# Nanobody design against a FERM domain-containing protein

Target, FERM domain-containing protein: MTRTETLRVQRYLREKFGNEDFNVKERRPSDGTAEVLLDDEFIGVVYRDEDDGEVSFAFHMTILDMDLPSTS

Starting nanobody, numbered sequentially rather than by an antibody scheme: EVQLVESGGGVVQPGGSLRLSCAASGSTSNINDMAWYRQAPGKQRELVALIASPGFIKSADSVKGRFTISRVNAKDTVYLQMNSLRPEDTALYYCYMDLVRRGSPDEYWGQGTLVTVSS

In silico complex, binder last:
Amino acid sequence: MTRTETLRVQRYLREKFGNEDFNVKERRPSDGTAEVLLDDEFIGVVYRDEDDGEVSFAFHMTILDMDLPSTS
Amino acid sequence: EVQLVESGGGVVQPGGSLRLSCAASGSTSNINDMAWYRQAPGKQRELVALIASPGFIKSADSVKGRFTISRVNAKDTVYLQMNSLRPEDTALYYCYMDLVRRGSPDEYWGQGTLVTVSS
């Protein structure tokens, strides 16, 4: 993903969820993907997809059972 | 600890085929994506192909139509089928896996398997 695309996705997430603590940064090495952080914690990956000249960005967030908060 | 073991590299003639495989050992809960990268002498490491859940696949333009990445859902294993090999495909091929972990990505790299395409 370009730097411009990364910043636009970051702005979209911040506006969509009402939260300025979303940060999107390019992965290393650059592979058309970006990491999504919330409060400096990794929460998922954005994949740039291009199909028939149409560009989209898929945000994948996997929530581990071990990371779910306890009820106590 | 997760360890990645590549296999399938070797010497092949132009136009030939090889199949690379990479298996993860250890605890491998919730793999986010798997990929193959390559690095030729004196060049930067580049993405060859990536596969992510749910079935997202991305390949470098230089290998499209010739290389196919795949995974086996019941195994933590990723394959790279390489067809119509060219001398410029000669490189050390690295397996990559990204496991989902709270706080930071948990990235693993294999040691590499050498592919040599020469007559």
């Amino acid at each position: 993903m370009t730097r411009t695309e990364t910043l636009r996705v970051q702005r979209y997430l911040r506006e969509k969820f009402g939260n300025e603590d979303f940060n999107v940064k390019e992965r290393r090495p650059s592979d058309g993907t970006a990491e999504v952080l919330l409060d400096d914690e990794f929460i998922g990956v954005v994949y740039r997809d291009e199909d028939d000249g149409e560009v989209s960005f898929a945000f994948h967030m996997t929530i581990l059972d071990m990371d779910l908060p306890s009820t106590s | 600890e997760v360890q990645l073991v590549e296999s399938g590299g070797g010497v092949v003639q132009p136009g030939g085929s090889l199949r690379l495989s990479c298996a993860a050992s250890g605890s491998t809960s919730n793999i986010n994506d798997m990929a193959w990268y390559r690095q030729a002498p004196g060049k930067q490491r580049e993405l060859v192909a990536l596969i992510a859940s749910p079935g997202f696949i991305k390949s470098a333009d230089s290998v499209k139509g010739r290389f196919t990445i795949s995974r086996v859902n019941a195994k933590d294993t990723v394959y790279l089928q390489m067809n119509s090999l060219r001398p410029e495909d000669t490189a050390l091929y690295y397996c990559y896996m990204d496991l989902v972990r709270r706080g930071s990505p948990d990235e693993y790299w294999g040691q590499g398997t050498l592919v040599t395409v020469s007559s």

Nothing was assayed; all structures and effects on binding are model predictions.

## 1. Arg102Ser and Gly103Asp

Predicted affinity was reduced after Arg102Ser and Gly103Asp in the nanobody's CDR3, so the starting design remained the reference. The pair made the loop more negative and replaced a flexible glycine. Neither design had a reliable binding pose, so contacts could not explain the decline.

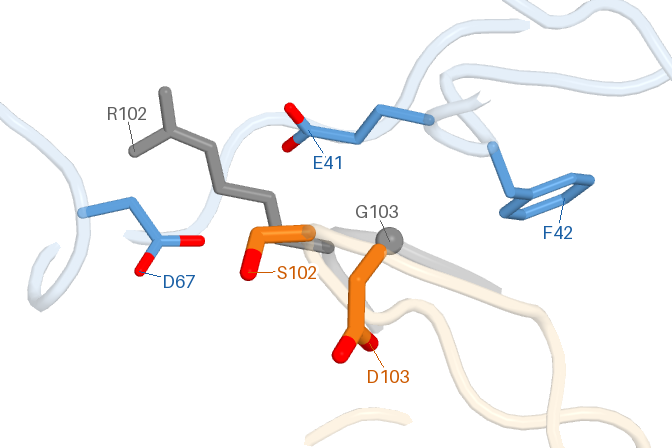
Arg102Ser and Gly103Asp with target Glu41, Phe42 and Asp67, showing old side chains in gray, new ones in orange and target residues in blue. Each close-up shows one of several predicted models, with close polar atoms joined by dashes; the text counts only contacts that most of the models share.

## 2. Asp33Thr

With Asp33Thr in CDR1, modelled binding deteriorated, and the variant was dropped. Threonine removed a negative charge and added a branch next to the backbone. The complex was still too uncertain to tie either change to a contact.

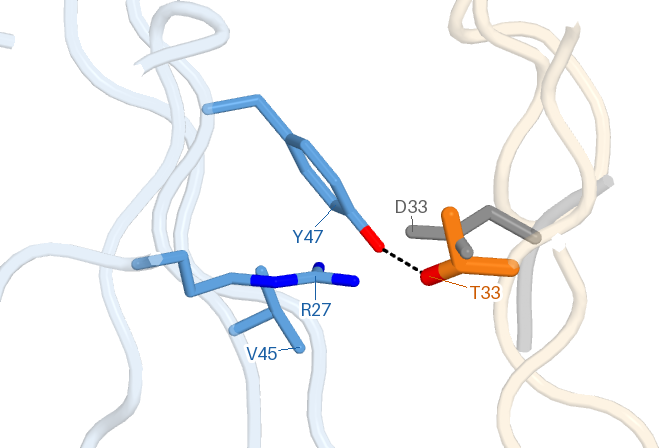
Asp33Thr with target Arg27, Val45 and Tyr47.

## 3. Asn32Gln

The CDR1 variant Asn32Gln gave a predicted affinity gain and became the reference. A credible pose now emerged, with Gln32 lying against target Val45 and hydrogen bonding to target Tyr47 and the backbone of target His60. Glutamine carries the same amide as asparagine on a side chain one methylene longer, which probably brought these strand residues within reach.

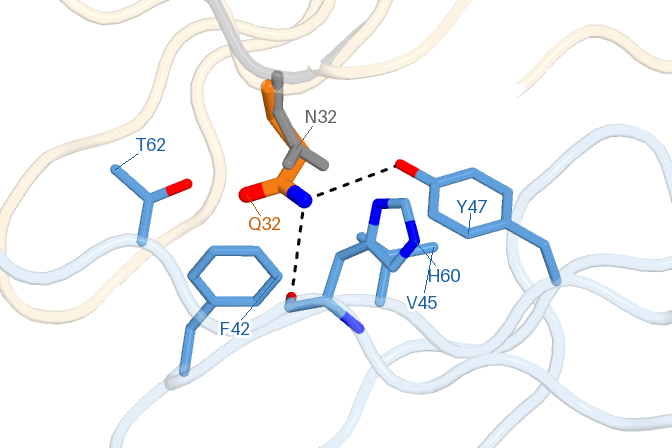
Asn32Gln with target Phe42, Val45, Tyr47, His60 and Thr62.

## 4. Asp98Trp

The computed effect of Asp98Trp in CDR3 was weaker target engagement, and it was not kept. Asp98 had formed a salt bridge with target Arg27, whereas tryptophan rested against target Arg27, Glu35 and Phe42. Hydrogen bonds from binder Gln32 to the target's His60 backbone and from binder Tyr96 to target Arg27 disappeared, as did binder Phe56's packing on His60. The large ring may have displaced its neighbors while depriving Arg27 of a polar partner.

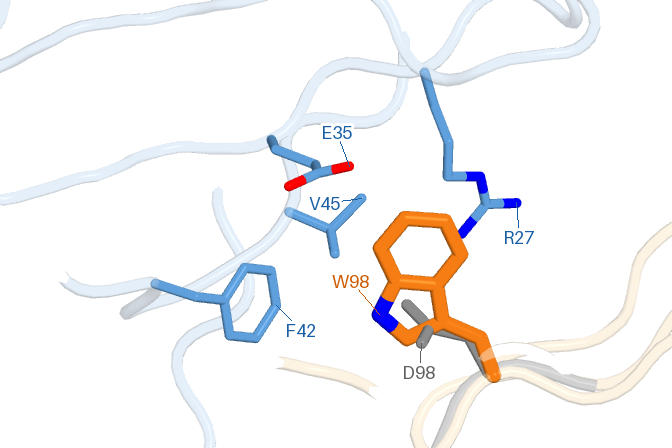
Asp98Trp with target Arg27, Glu35, Phe42 and Val45.

## 5. Pro105Leu

Pro105Leu in CDR3 pushed predicted binding upward and was carried forward. Proline had touched target Phe42; leucine held that contact and extended to target Glu35, while binder Val100 also settled onto Phe42. A longer hydrophobic side chain and a freer backbone plausibly let the loop cover this aromatic patch better.

Elsewhere, binder Gln32 switched its hydrogen bond from the backbone to the side chain of target His60, and binder Pro54 replaced Phe56 against that histidine. Binder Leu50 came away from target Tyr47.

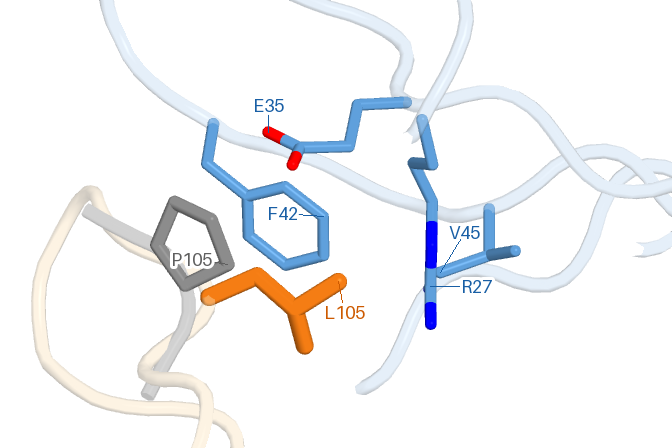
Pro105Leu with target Arg27, Glu35, Phe42 and Val45.

## 6. Glu107Asp

Predicted affinity was essentially unchanged after Glu107Asp in CDR3, and the reference kept its glutamate. Glu107 had sat near the like charge of target Glu35, while the shorter aspartate made no persistent target contact. That repulsion apparently cost little.

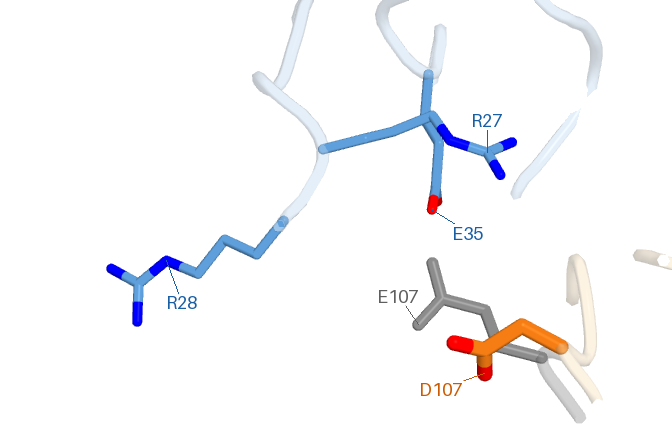
Glu107Asp with target Arg27, Arg28 and Glu35.

## 7. Asp33Val and Arg102Lys

With Asp33Val in CDR1 and Arg102Lys in CDR3, modelled binding deteriorated sharply, and both were discarded. The variant no longer had a dependable pose. In the reference, binder Asp33 formed a salt bridge with target Arg27 and both hydrogen bonded to and leaned on target Tyr47. Binder Arg102 lay against target Met66, bonded to its backbone and paired with target Asp67.

Lysine preserves a positive charge, whereas valine can make none of aspartate's polar interactions. Asp33Val was therefore the likelier cause, although it was not tested alone.

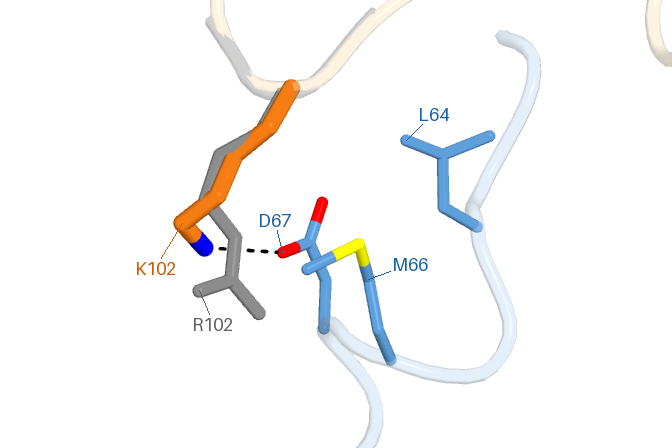
Arg102Lys with target Leu64, Met66 and Asp67.

## 8. Tyr96Ala and Asp98Ser

Combining Tyr96Ala and Asp98Ser in CDR3 yielded a predicted affinity gain, and this variant became the reference. Tyr96 had hydrogen bonded to target Arg27, and Asp98 had formed a salt bridge with it. Afterward, Ala96 had no lasting target contact and Ser98 hydrogen bonded to the arginine.

Binder Gln32 returned to the backbone of target His60, Phe56 displaced Pro54 against that residue, and Leu50 regained target Tyr47. Binder Glu107 also moved away from target Glu35. Smaller side chains may have let the surfaces seat better, but neither substitution could be credited separately.

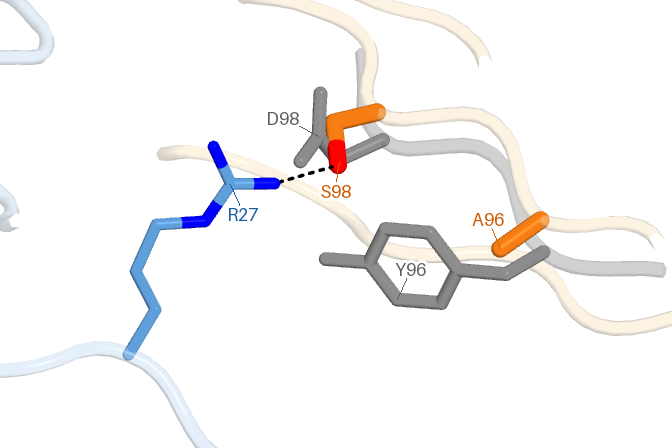
Tyr96Ala and Asp98Ser with target Arg27.

## 9. Asp33Met and Leu105Val

The computed effect of Asp33Met in CDR1 with Leu105Val in CDR3 was much weaker engagement, so the reference stood. No reliable pose remained. Methionine could not reproduce Asp33's salt bridge to target Arg27 or its hydrogen bond to target Tyr47, and valine had less reach than the leucine covering target Glu35 and Phe42. Either could have mattered, though every variant lacking Asp33 had fared worse than its reference.

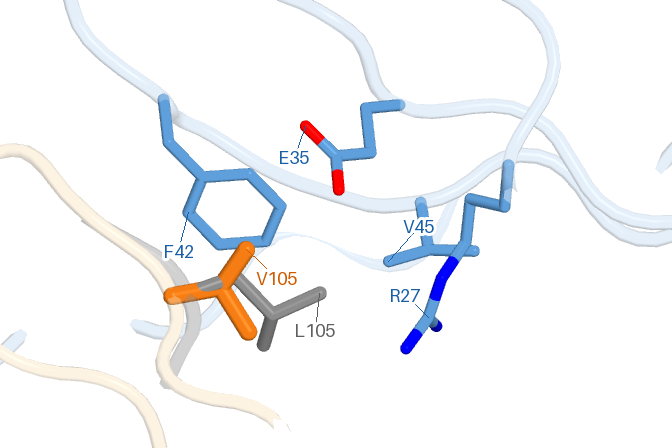
Leu105Val with target Arg27, Glu35, Phe42 and Val45.

## 10. Arg101Gln

Arg101Gln in CDR3 moved predicted binding neither up nor down and was not adopted. Both side chains only grazed target Leu64, suggesting that the charge at this position contributed little.

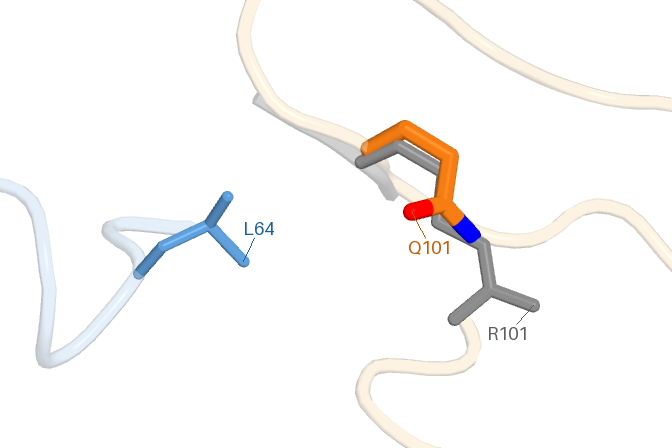
Arg101Gln with target Leu64.

## 11. Phe56Tyr and Gly103Glu

Predicted affinity was reduced after Phe56Tyr in CDR2 and Gly103Glu in CDR3, and neither was retained. Tyr56 kept phenylalanine's packing on target Tyr47 and Asp49 and added a hydrogen bond to the backbone of target Arg48, but lost target His60. Binder Gln32 also lost its bond to the His60 backbone, while binder Leu105 gained contact with target Arg27.

Glu103 preserved glycine's main-chain hydrogen bond with target Phe42 but pressed a negative charge against target Glu41. That repulsion, the loosening around His60, or both could have caused the decline.

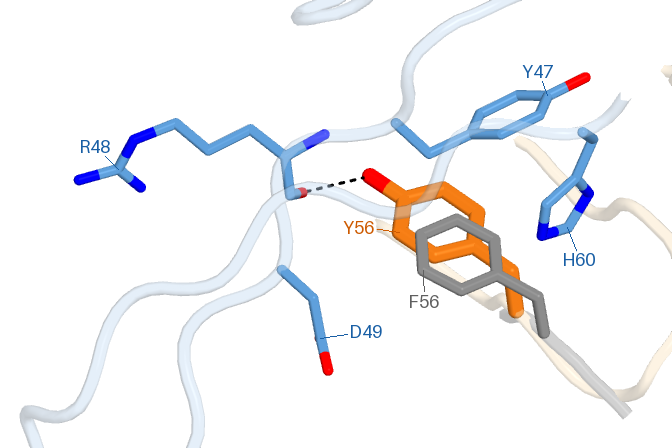
Phe56Tyr with target Tyr47, Arg48, Asp49 and His60.

## 12. Arg102Asp

With Arg102Asp in CDR3, modelled binding held roughly steady, and the reference was unchanged. Aspartate still touched target Met66 but lost the bond to its backbone, and the salt bridge with target Asp67 became a like-charge encounter.

Binder Tyr37 and Trp109 left target Pro29, Tyr37 engaged target Arg28 instead, and binder Lys58 bonded to the backbone of target Arg48. Either these shifts compensated, or the contacts with the target's Met66–Asp67 helical segment were worth little.

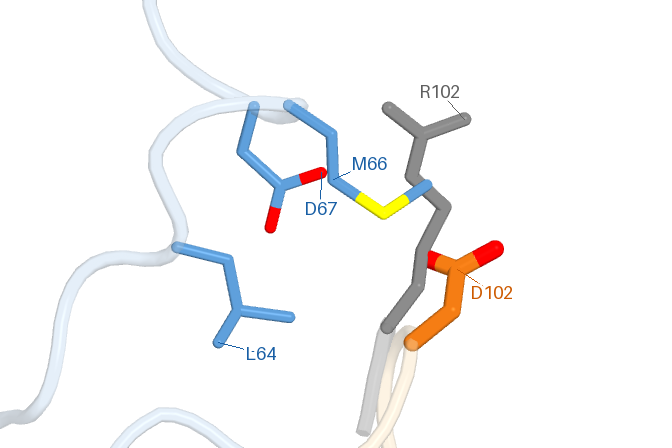
Arg102Asp with target Leu64, Met66 and Asp67.

## 13. Ala52Tyr

The CDR2 variant Ala52Tyr showed near parity in predicted affinity and was set aside. Alanine had touched only target Tyr47; tyrosine also reached target His60 and hydrogen bonded to target Asp49. Binder Lys58 and Leu105 picked up the target's Arg48 backbone and Arg27, respectively. However, binder Phe56 lost Tyr47 and Asp49, so the new ring seemed largely to take over its neighbor's role.

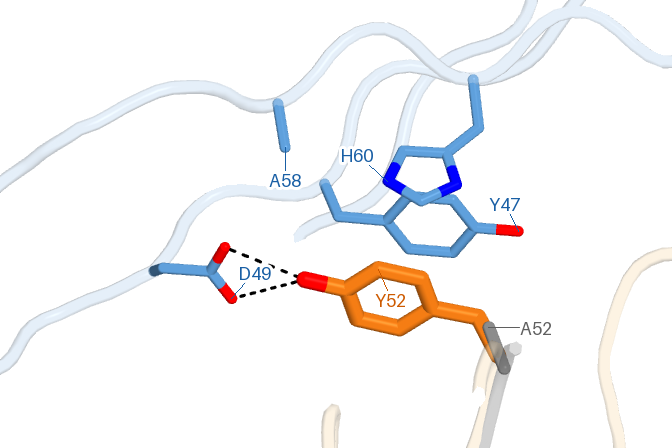
Ala52Tyr with target Tyr47, Asp49, Ala58 and His60.

## 14. Arg102Met

Computed target engagement with Arg102Met in CDR3 was comparable to the reference, which kept arginine. Methionine gave up the salt bridge and hydrogen bond, merely brushing target Leu64, Met66 and Asp67. Binder Leu105 gained target Arg27, and binder Trp109 lost target Pro29. With positive, negative and neutral residues performing alike, position 102 appeared permissive.

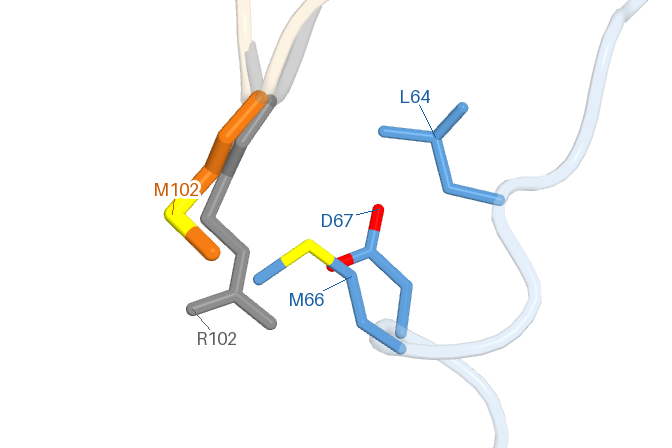
Arg102Met with target Leu64, Met66 and Asp67.

## 15. Gln32Trp

Gln32Trp in CDR1 pushed predicted binding downward and was rejected. Tryptophan lay against target Thr33, Val45 and Tyr47 but made none of glutamine's hydrogen bonds to target Tyr47, Thr62 and the His60 backbone. Neighboring binder Asp33 lost its hold on Tyr47 while gaining a salt bridge with target Arg28, and binder Tyr37 shifted from target Pro29 to Arg28. Added bulk apparently could not replace a well-placed amide.

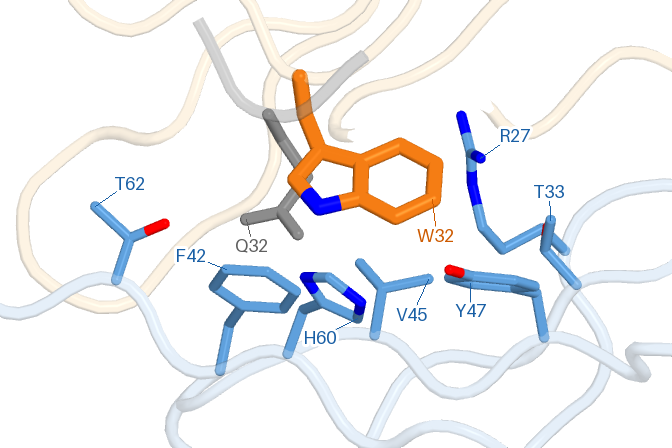
Gln32Trp with target Arg27, Thr33, Phe42, Val45, Tyr47, His60 and Thr62.

## 16. Ser104Trp

Predicted affinity improved after Ser104Trp in CDR3, and the variant became the reference. Like serine, tryptophan only skimmed target Phe42, so direct contact did not explain the gain.

Binder Tyr37 packed against and hydrogen bonded to target Arg28, and binder Leu105 reached target Arg27. Binder Tyr37 and Trp109 left target Pro29, and binder Arg102 lost its bond to the target's Met66 backbone. Tryptophan may have acted through loop shape, but similar shifts had occurred in variants that did not improve.

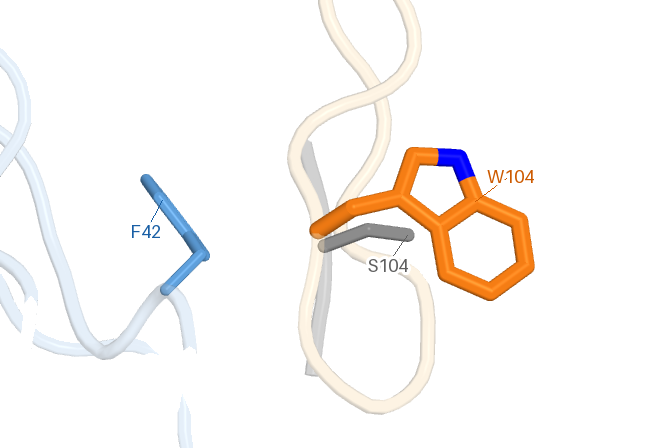
Ser104Trp with target Phe42.

## Final design

The best design carried Asn32Gln, Tyr96Ala, Asp98Ser, Ser104Trp and Pro105Leu. Its predicted binding was far better than the starting design's, with moderate confidence in the modelled interface.

Final sequence: EVQLVESGGGVVQPGGSLRLSCAASGSTSNIQDMAWYRQAPGKQRELVALIASPGFIKSADSVKGRFTISRVNAKDTVYLQMNSLRPEDTALYYCAMSLVRRGWLDEYWGQGTLVTVSS

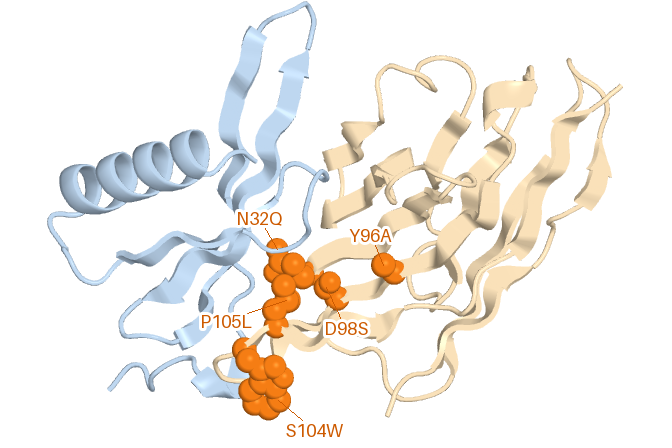
The whole final complex, with the target in pale blue, the binder in pale orange and side chains that differ from the start as orange spheres.

## What the predictions favored

On the target's strands, the predictions favored glutamine at binder position 32, whose amide reached target Tyr47, Thr62 and the His60 backbone. Asparagine and tryptophan both did worse. Binder Leu50, Ala52 and Phe56 supplied nonpolar packing around Tyr47, and enlarging position 52 to tyrosine brought no net benefit.

The target's Arg27–Arg28 loop drew acidic and hydroxyl-bearing partners: binder Asp33, Glu107, Ser98 and framework Tyr37. Asp33, which linked these arginines to Tyr47, looked especially worth preserving. Small residues at binder positions 96 and 98 were favored as a pair.

Target Phe42 suited hydrophobic cover from binder Val100 and Leu105, alongside a main-chain hydrogen bond from Gly103. Tryptophan at position 104 helped for reasons that remained unclear, while positions 101 and 102 tolerated changes in charge.

The predictions argued against tryptophan at binder positions 32 and 98 and against removing Asp33. More tentatively, since it was only tried in paired substitutions, they disfavored an acidic residue at position 103, beside target Glu41.